Mutating a minibinder against a Pseudonocardia DUF222 protein

The target, a DUF222 domain-containing protein from Pseudonocardia, or possibly one domain of it: MPTGRLAPAQRLLTEALDTLDHAAGPAAGDTEMLSVLTVCEGAARRLDLIAVHTVAALQRRGVFADRGYRNPIGAVADLLGCEWADARRRVLGAQQVCQRVGLDGTVLPPRLPATAAAFEDGRIGLRHVEVIGKVLGTD

The starting binder, 63 residues long: MSEEIYEKIKKQIEELAKELEVKVSKEEFERILKAMIFIVGENLDKFEEEVAKNIIKEILEKL

Folding the sequences together gives this model.
Amino acid sequence: MPTGRLAPAQRLLTEALDTLDHAAGPAAGDTEMLSVLTVCEGAARRLDLIAVHTVAALQRRGVFADRGYRNPIGAVADLLGCEWADARRRVLGAQQVCQRVGLDGTVLPPRLPATAAAFEDGRIGLRHVEVIGKVLGTD
Amino acid sequence: MSEEIYEKIKKQIEELAKELEVKVSKEEFERILKAMIFIVGENLDKFEEEVAKNIIKEILEKL
């Protein structure tokens, strides 16, 4: 049975973001404004986590190849209308911090398990994952 | 960045490299230090020292 959960999720997200935007209005005190900023960062990290998981799943299902893309970075850039660097960050992040599937269907841990745990908990963001990857030179 | 946090991160990298018996070039050390300062920022206490250590260990083990 298919679950059409995207439309309800999108409505709830819009309502939450509108509420957050109003909380940062002209009447908000400095403490409230700082809290809004912190909430925004946490939400952005959570959205990046979901996006990275979604990219990993699409790659695993062969969706990018089915749509005629040879390079998953190019696929993400075209599909989202984002710059190469932003697409690369998501694709490489997915490769580093998402669970993997072995040839026999076995779920394998992420390539960077400590980094993945910190990212999953929102203690680091996707840019931090990218910086760690660059230090390690996946080149 | 406070000098205290900088030196704390530097010491953590040095101690962990020694513990793991990993040779780190001056260039590699500087890159790791720069990355960890960016990641931790001004809030090492809030960031939890154990999380920082685990990330540094992971980097050093995979150099």
């Amino acid at each position: 049975m298919p679950t059409g959960r995207l439309a309800p999720a999108q409505r709830l997200l819009t309502e939450a973001l509108d509420t957050l935007d109003h909380a940062a209005g002209p009447a908000a005190g400095d403490t409230e404004m700082l809290s809004v900023l912190t909430v925004c960062e946490g939400a952005a990290r959570r959205l990046d986590l979901i996006a990275v998981h979604t990219v990993a799943a699409l790659q695993r299902r062969g969706v990018f190849a089915d749509r005629g893309y040879r390079n998953p970075i190019g696929a993400v850039a075209d599909l989202l209308g984002c710059e190469w660097a932003d697409a690369r960050r998501r694709v490489l992040g997915a490769q580093q911090v998402c669970q993997r599937v072995g040839l026999d269907g076995t779920v394998l841990p992420p390539r960077l398990p400590a980094t993945a745990a910190a990212f999953e908990d929102g203690r680091i963001g996707l840019r931090h994952v990218e910086v760690i990857g660059k230090v390690l030179g996946t080149d | 960045m406070s000098e205290e946090i900088y030196e704390k991160i530097k010491k953590q990298i040095e101690e962990l490299a020694k513990e793991l018996e990993v040779k780190v070039s001056k260039e590699e050390f500087e890159r790791i230090l720069k990355a960890m300062i960016f990641i931790v920022g001004e809030n090492l206490d809030k960031f939890e020292e154990e999380v920082a250590k685990n990330i540094i260990k992971e980097i050093l083990e995979k150099l």

The site is mostly helical, with hydrophobic target residues such as V131, I132, V135 and L136 alongside H128 and the loop residues L112, R123 and I124. The binder meets it with helices 2 and 3. Below, residues numbered above 100 belong to the target and all others to the binder. Every structure is computed, and every verdict on binding comes from a prediction rather than a measurement. Each variant is built on and compared with the reference, the best design so far.

1. Problem: On helix 3, E48 grazes R123 and N54 grazes A114. What do E48L and N54L do together? Solution: Predicted binding is weaker. L54 packs against A114, T115, A118, I124 and I132, but L48 has no steady contact and the binder sits differently. The added hydrophobic packing may come at the expense of the original fit, though neither mutation can be singled out.

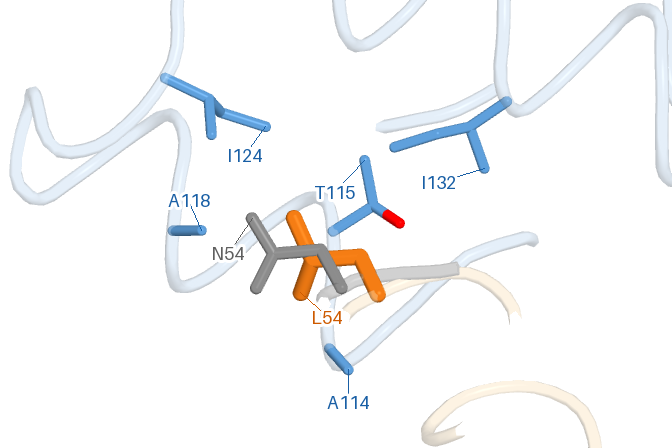
N54L near target A114, T115, A118, I124 and I132, with the old binder laid onto the new pose (old side chain gray, new one orange, target residues blue). Only one of the repeated predictions is pictured each time, with dashes for its possible hydrogen bonds; the text counts only contacts that most of the models share.

2. Problem: I32, on helix 2, only brushes V135. How does I32N fare? Solution: It is predicted to be very harmful. N32 packs on V135, but R31 loses its hydrogen bond to the K134 backbone and its packing on V135, while I39 loses H128. The isoleucine may support the binder's own fold or hold helix 2 in position, a job that suits a polar amide poorly.

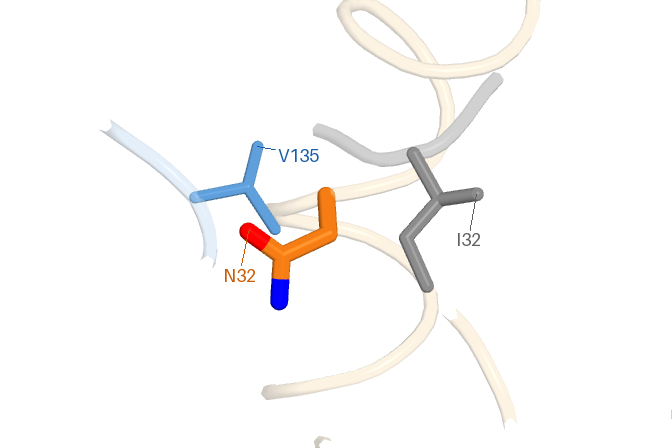
I32N with target V135.

3. Problem: R31, on helix 2, hydrogen-bonds to the backbones of K134 and V135 and packs on V135. The terminal L63 just reaches L136. What follows from R31D with L63E? Solution: The predicted effect is strongly negative. D31 only skims V135, E63 has no steady partner, and K62 loses L112, although F38 gains R127. Two new carboxylates near a hydrophobic patch may be unfavorable, but their shares cannot be separated.

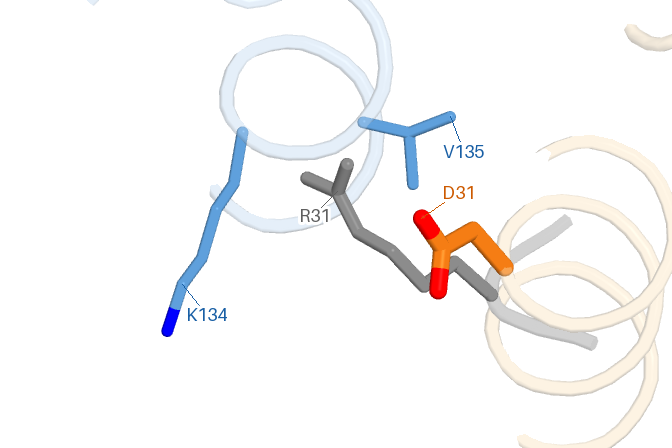
R31D with target K134 and V135.

4. Problem: E58, on helix 3, packs against L112, P113 and A114, and hydrogen-bonds to the backbones of A114 and T115 and to the T115 side chain. E48 grazes R123. What about E48D with E58R? Solution: The pair is expected to reduce affinity sharply, and no reliable bound arrangement emerges. A carboxylate can accept hydrogen bonds from backbone NH groups and a hydroxyl, whereas arginine's side chain is a donor. That mismatch is a likely cause, though D48 may contribute.

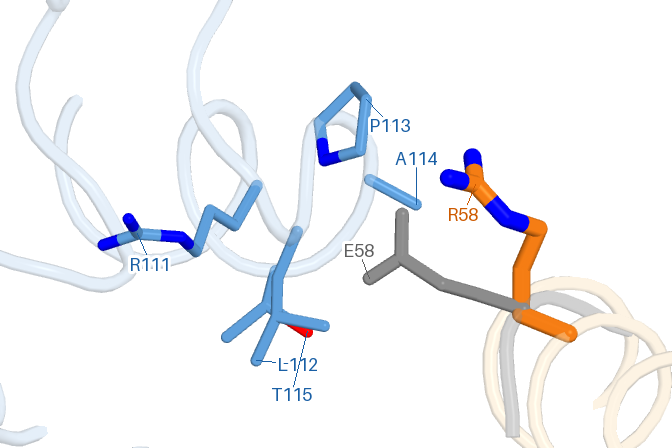
E58R with target R111, L112, P113, A114 and T115.

5. Problem: I39, on helix 2, packs on H128 and I132, and I59, on helix 3, packs on I132 and L136. What is the effect of I39D with I59F? Solution: Predicted binding is much weaker, and the binder cannot be placed with confidence. Aspartate would put a charge against a largely nonpolar surface, and phenylalanine may crowd it. Either could be responsible.

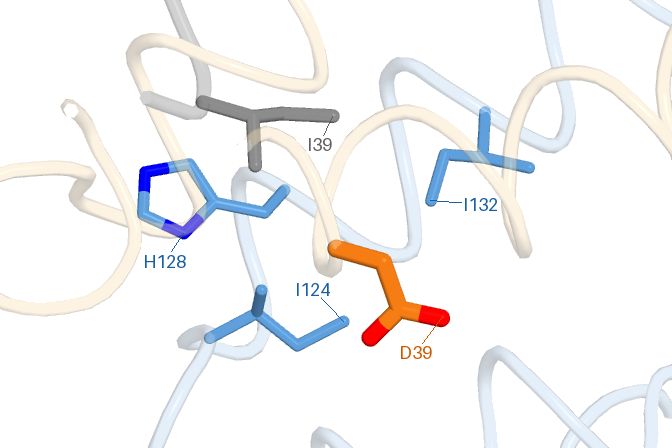
I39D near target I124, H128 and I132, with the variant laid onto the earlier design's pose.

6. Problem: With I39 resting on H128 and I132, and N54 grazing A114, what do I39F and N54T bring? Solution: This variant is predicted to be very harmful. F39 keeps both partners and adds I124, while T54 still only grazes A114. The contacts do not explain the loss. The ring could fit awkwardly, or the β-branched threonine could weaken helix 3.

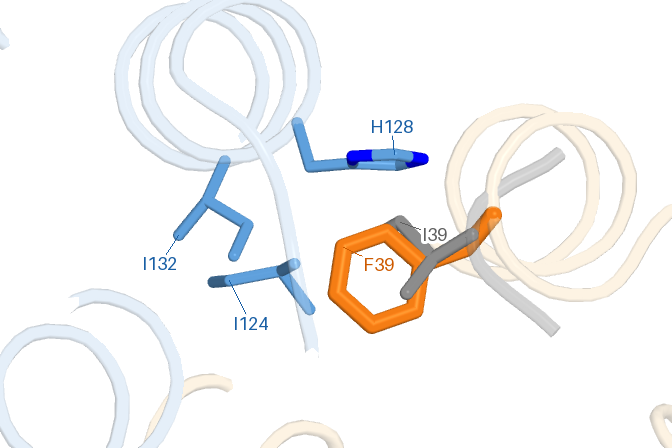
I39F with target I124, H128 and I132.

7. Problem: On helix 2, A35 lightly touches V131 and V135, and F38 packs on H128 and V131. How does A35T with F38D compare? Solution: A large drop in affinity is expected. T35 packs on both valines and E42 gains H128, but D38 makes no steady contact and R31 loses its packing on V135. Removing the aromatic cover over H128 and V131 is a plausible cost, and the larger residue at 35 may add to it.

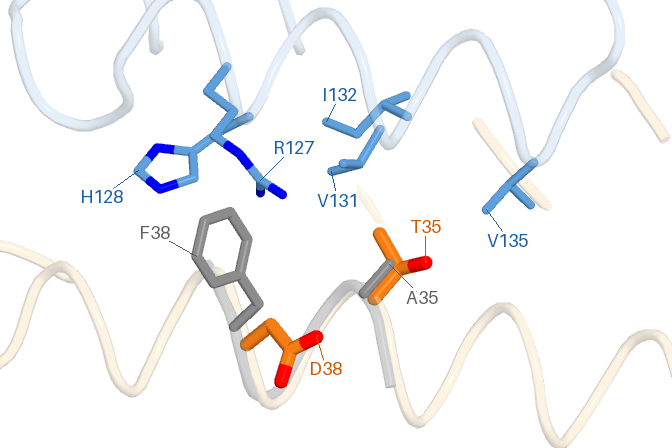
A35T and F38D with target R127, H128, V131, I132 and V135.

8. Problem: I32 brushes V135, and E58 lies along L112 to A114, hydrogen-bonding to A114 and T115. What happens with I32A and E58K? Solution: The predicted effect is heavily negative, with no dependable placement of the binder. Lysine cannot accept hydrogen bonds as glutamate does, and alanine removes hydrophobic bulk from a position already seen to be sensitive. Both may matter.

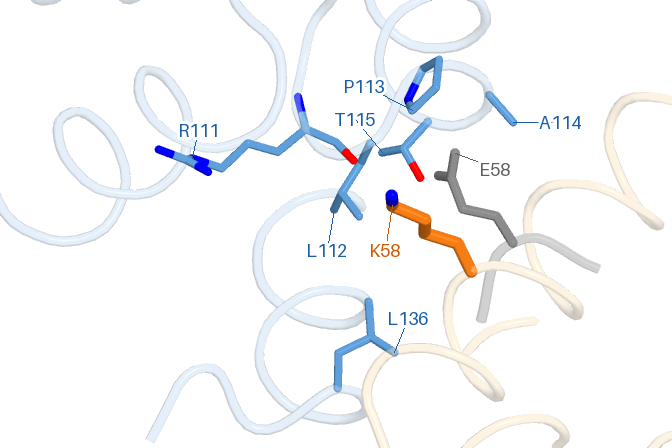
E58K near target R111, L112, P113, A114, T115 and L136, with the variant laid onto the earlier design's pose.

9. Problem: E48 makes only glancing contact with R123. What does E48M do alone? Solution: It is predicted to be helpful, and this variant becomes the reference. M48 lightly touches both R123 and I124. A flexible nonpolar chain may suit the isoleucine and the arginine's aliphatic stem, although such faint contacts explain the gain only in part.

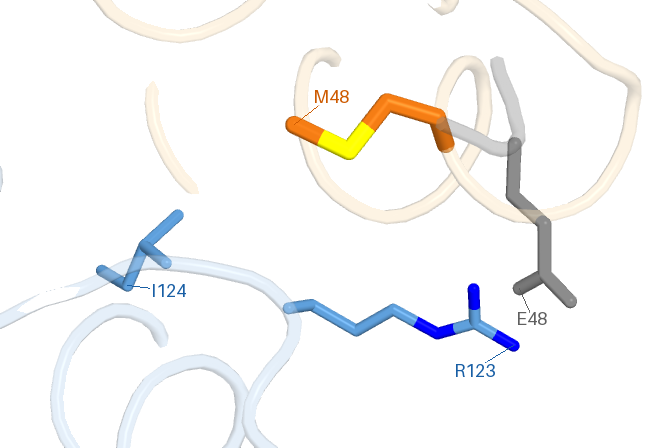
E48M with target R123 and I124.

10. Problem: In the new reference, R31 only skims K134 and V135, while K62, on helix 3, hydrogen-bonds to the R111 backbone and packs on L112 and L136. What comes of R31E with K62F? Solution: Predicted binding is weaker. E31 packs on V135, and F62 keeps only L136. An acid at 31 or a bulky ring at 62 may be unwelcome, but the contacts do not settle which.

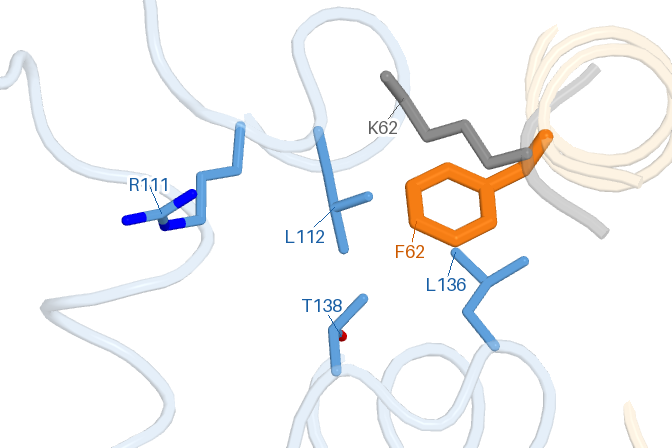
K62F with target R111, L112, L136 and T138.

11. Problem: A35 faces V131 and V135 but makes little contact with them. What is the result of A35I? Solution: It is expected to reduce affinity. I35 packs on both valines, and I59 gains V135, so lost contact is not the explanation. The space may be too tight for isoleucine, which also favors a helix less than alanine does.

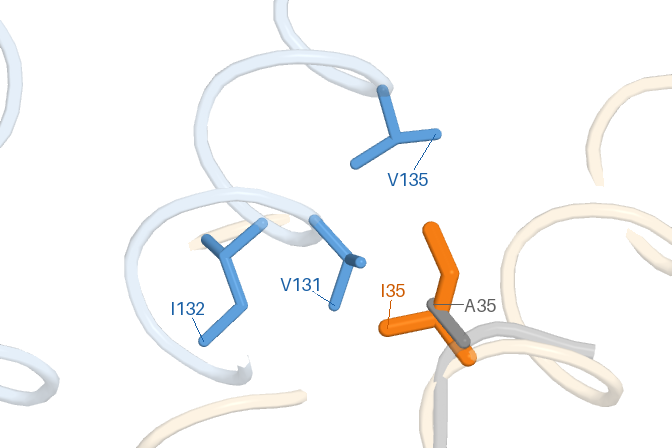
A35I with target V131, I132 and V135.

12. Problem: Valine is one carbon smaller than isoleucine. How does A35V perform in place of the alanine's light touch on V131 and V135? Solution: The predicted effect is again negative, although V35 packs on both. Threonine, isoleucine and valine are all β-branched and larger than alanine, so either branching or size could be the trouble.

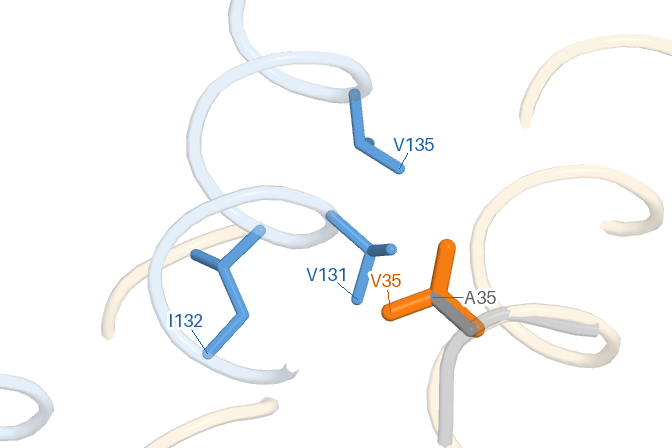
A35V with target V131, I132 and V135.

13. Problem: M48 brushes R123 and I124, and E58 keeps its packing and hydrogen bonds along L112 to T115. What do M48L and E58Y do? Solution: Predicted binding is far weaker, and the modelled complex is unreliable. Tyrosine is bulky and uncharged, and probably cannot reproduce the carboxylate's hydrogen bonds. Giving up methionine may also cost something.

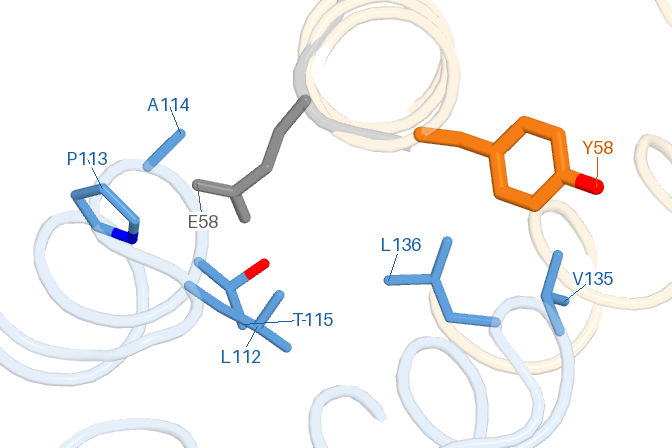
E58Y near target L112, P113, A114, T115, V135 and L136, with the variant laid onto the earlier design's pose.

14. Problem: R31 skims K134 and V135, and E58 is hydrogen-bonded to A114 and T115. How does R31Y with E58K turn out? Solution: The combination is predicted to be severely harmful, leaving the binder's position uncertain. Every replacement of E58 has had this result, each with a second mutation. Loss of the glutamate is the likeliest shared cause, though it is never isolated.

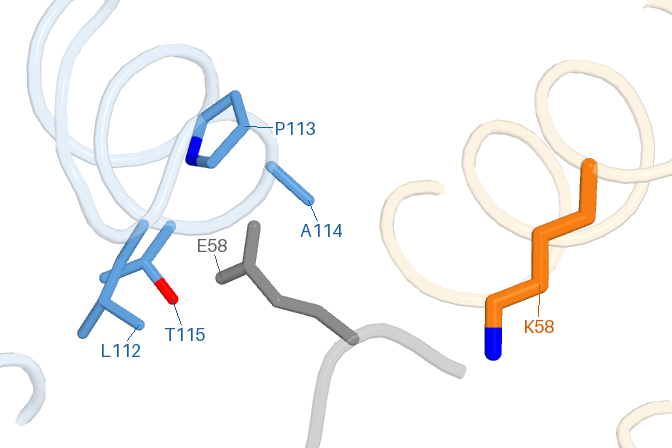
E58K near target L112, P113, A114 and T115, with the variant laid onto the earlier design's pose.

15. Problem: R31 skims K134 and V135, while F47, on helix 3, packs on R123 in the reference. What is the effect of R31S with F47E? Solution: The pair is expected to enhance affinity and is carried forward into a new reference. E47 forms a salt bridge with R123, M48 now packs on that arginine, and S31 just touches V135. Charge pairing is an attractive explanation, but serine's contribution cannot be separated from it.

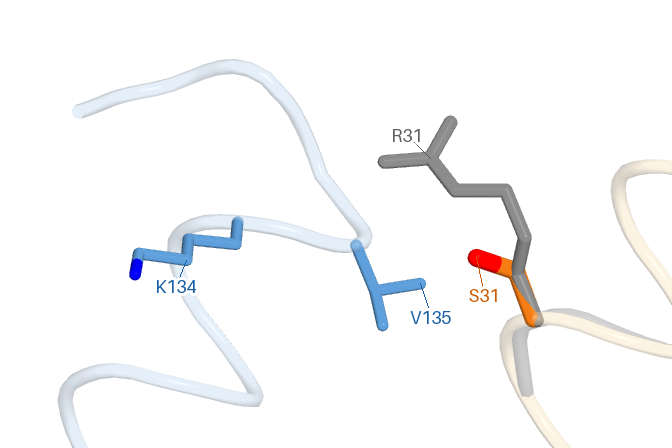
R31S with target K134 and V135.

16. Problem: K62 hydrogen-bonds to the R111 backbone and packs on L112 and L136. What does K62N change? Solution: It is predicted to be harmless but no real gain, so the reference stays. N62 keeps only L136, suggesting that the lysine's other contacts are dispensable here. Their loss alone is therefore an unlikely explanation for variant 10.

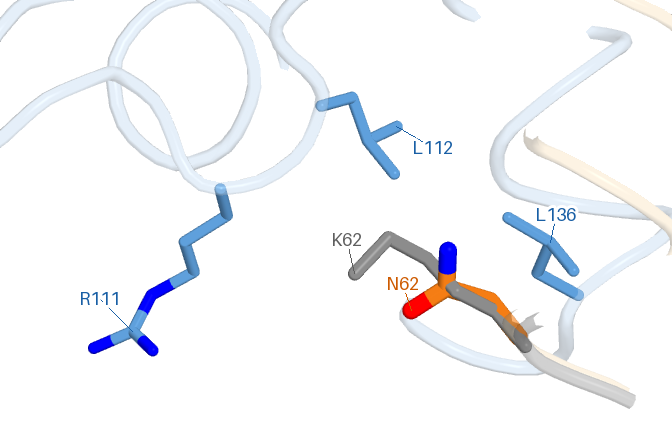
K62N with target R111, L112 and L136.

The best design overall is variant 15, which carries R31S, F47E and E48M. Its predicted binding is much stronger than that of the start, and its interface is modelled with confidence.

Its sequence: MSEEIYEKIKKQIEELAKELEVKVSKEEFESILKAMIFIVGENLDKEMEEVAKNIIKEILEKL

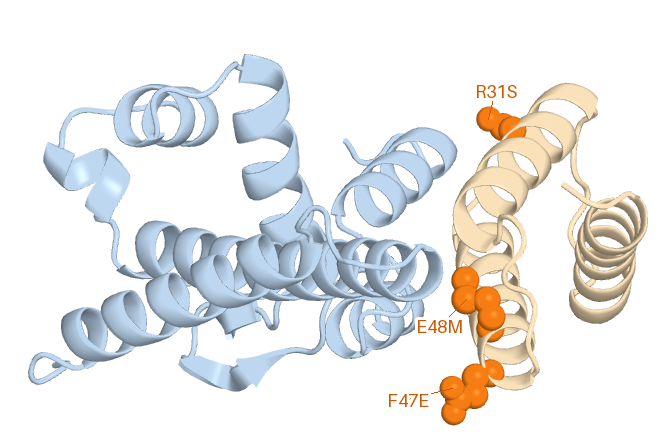
The whole final complex, with the target pale blue, the binder pale orange and side chains that differ from the start as orange spheres.

What does this target want from a binder? The predictions favor a hydrophobic center, with aromatic F38 on H128 and V131, and the aliphatic I39, I55 and I59 sharing I132 while reaching H128, I124 and L136, respectively. They favor glutamate at 58, accepting hydrogen bonds from A114 and T115. Around R123, they favor salt bridges from D45 and E47, with nonpolar packing from M48 and V51. Position 32 appears to need its hydrophobic isoleucine and position 35 its small alanine, whereas 31 can take serine and 62 either lysine or asparagine.

The predictions argue against asparagine at 32 and β-branched residues at 35. On the less direct evidence of paired mutations, they also argue against replacing E58, placing aspartate at 38 or 39, and putting phenylalanine at 39 or 59. Several variants add packing yet have weaker predicted binding, so a side chain's fit seems to matter more than how much of the target it touches.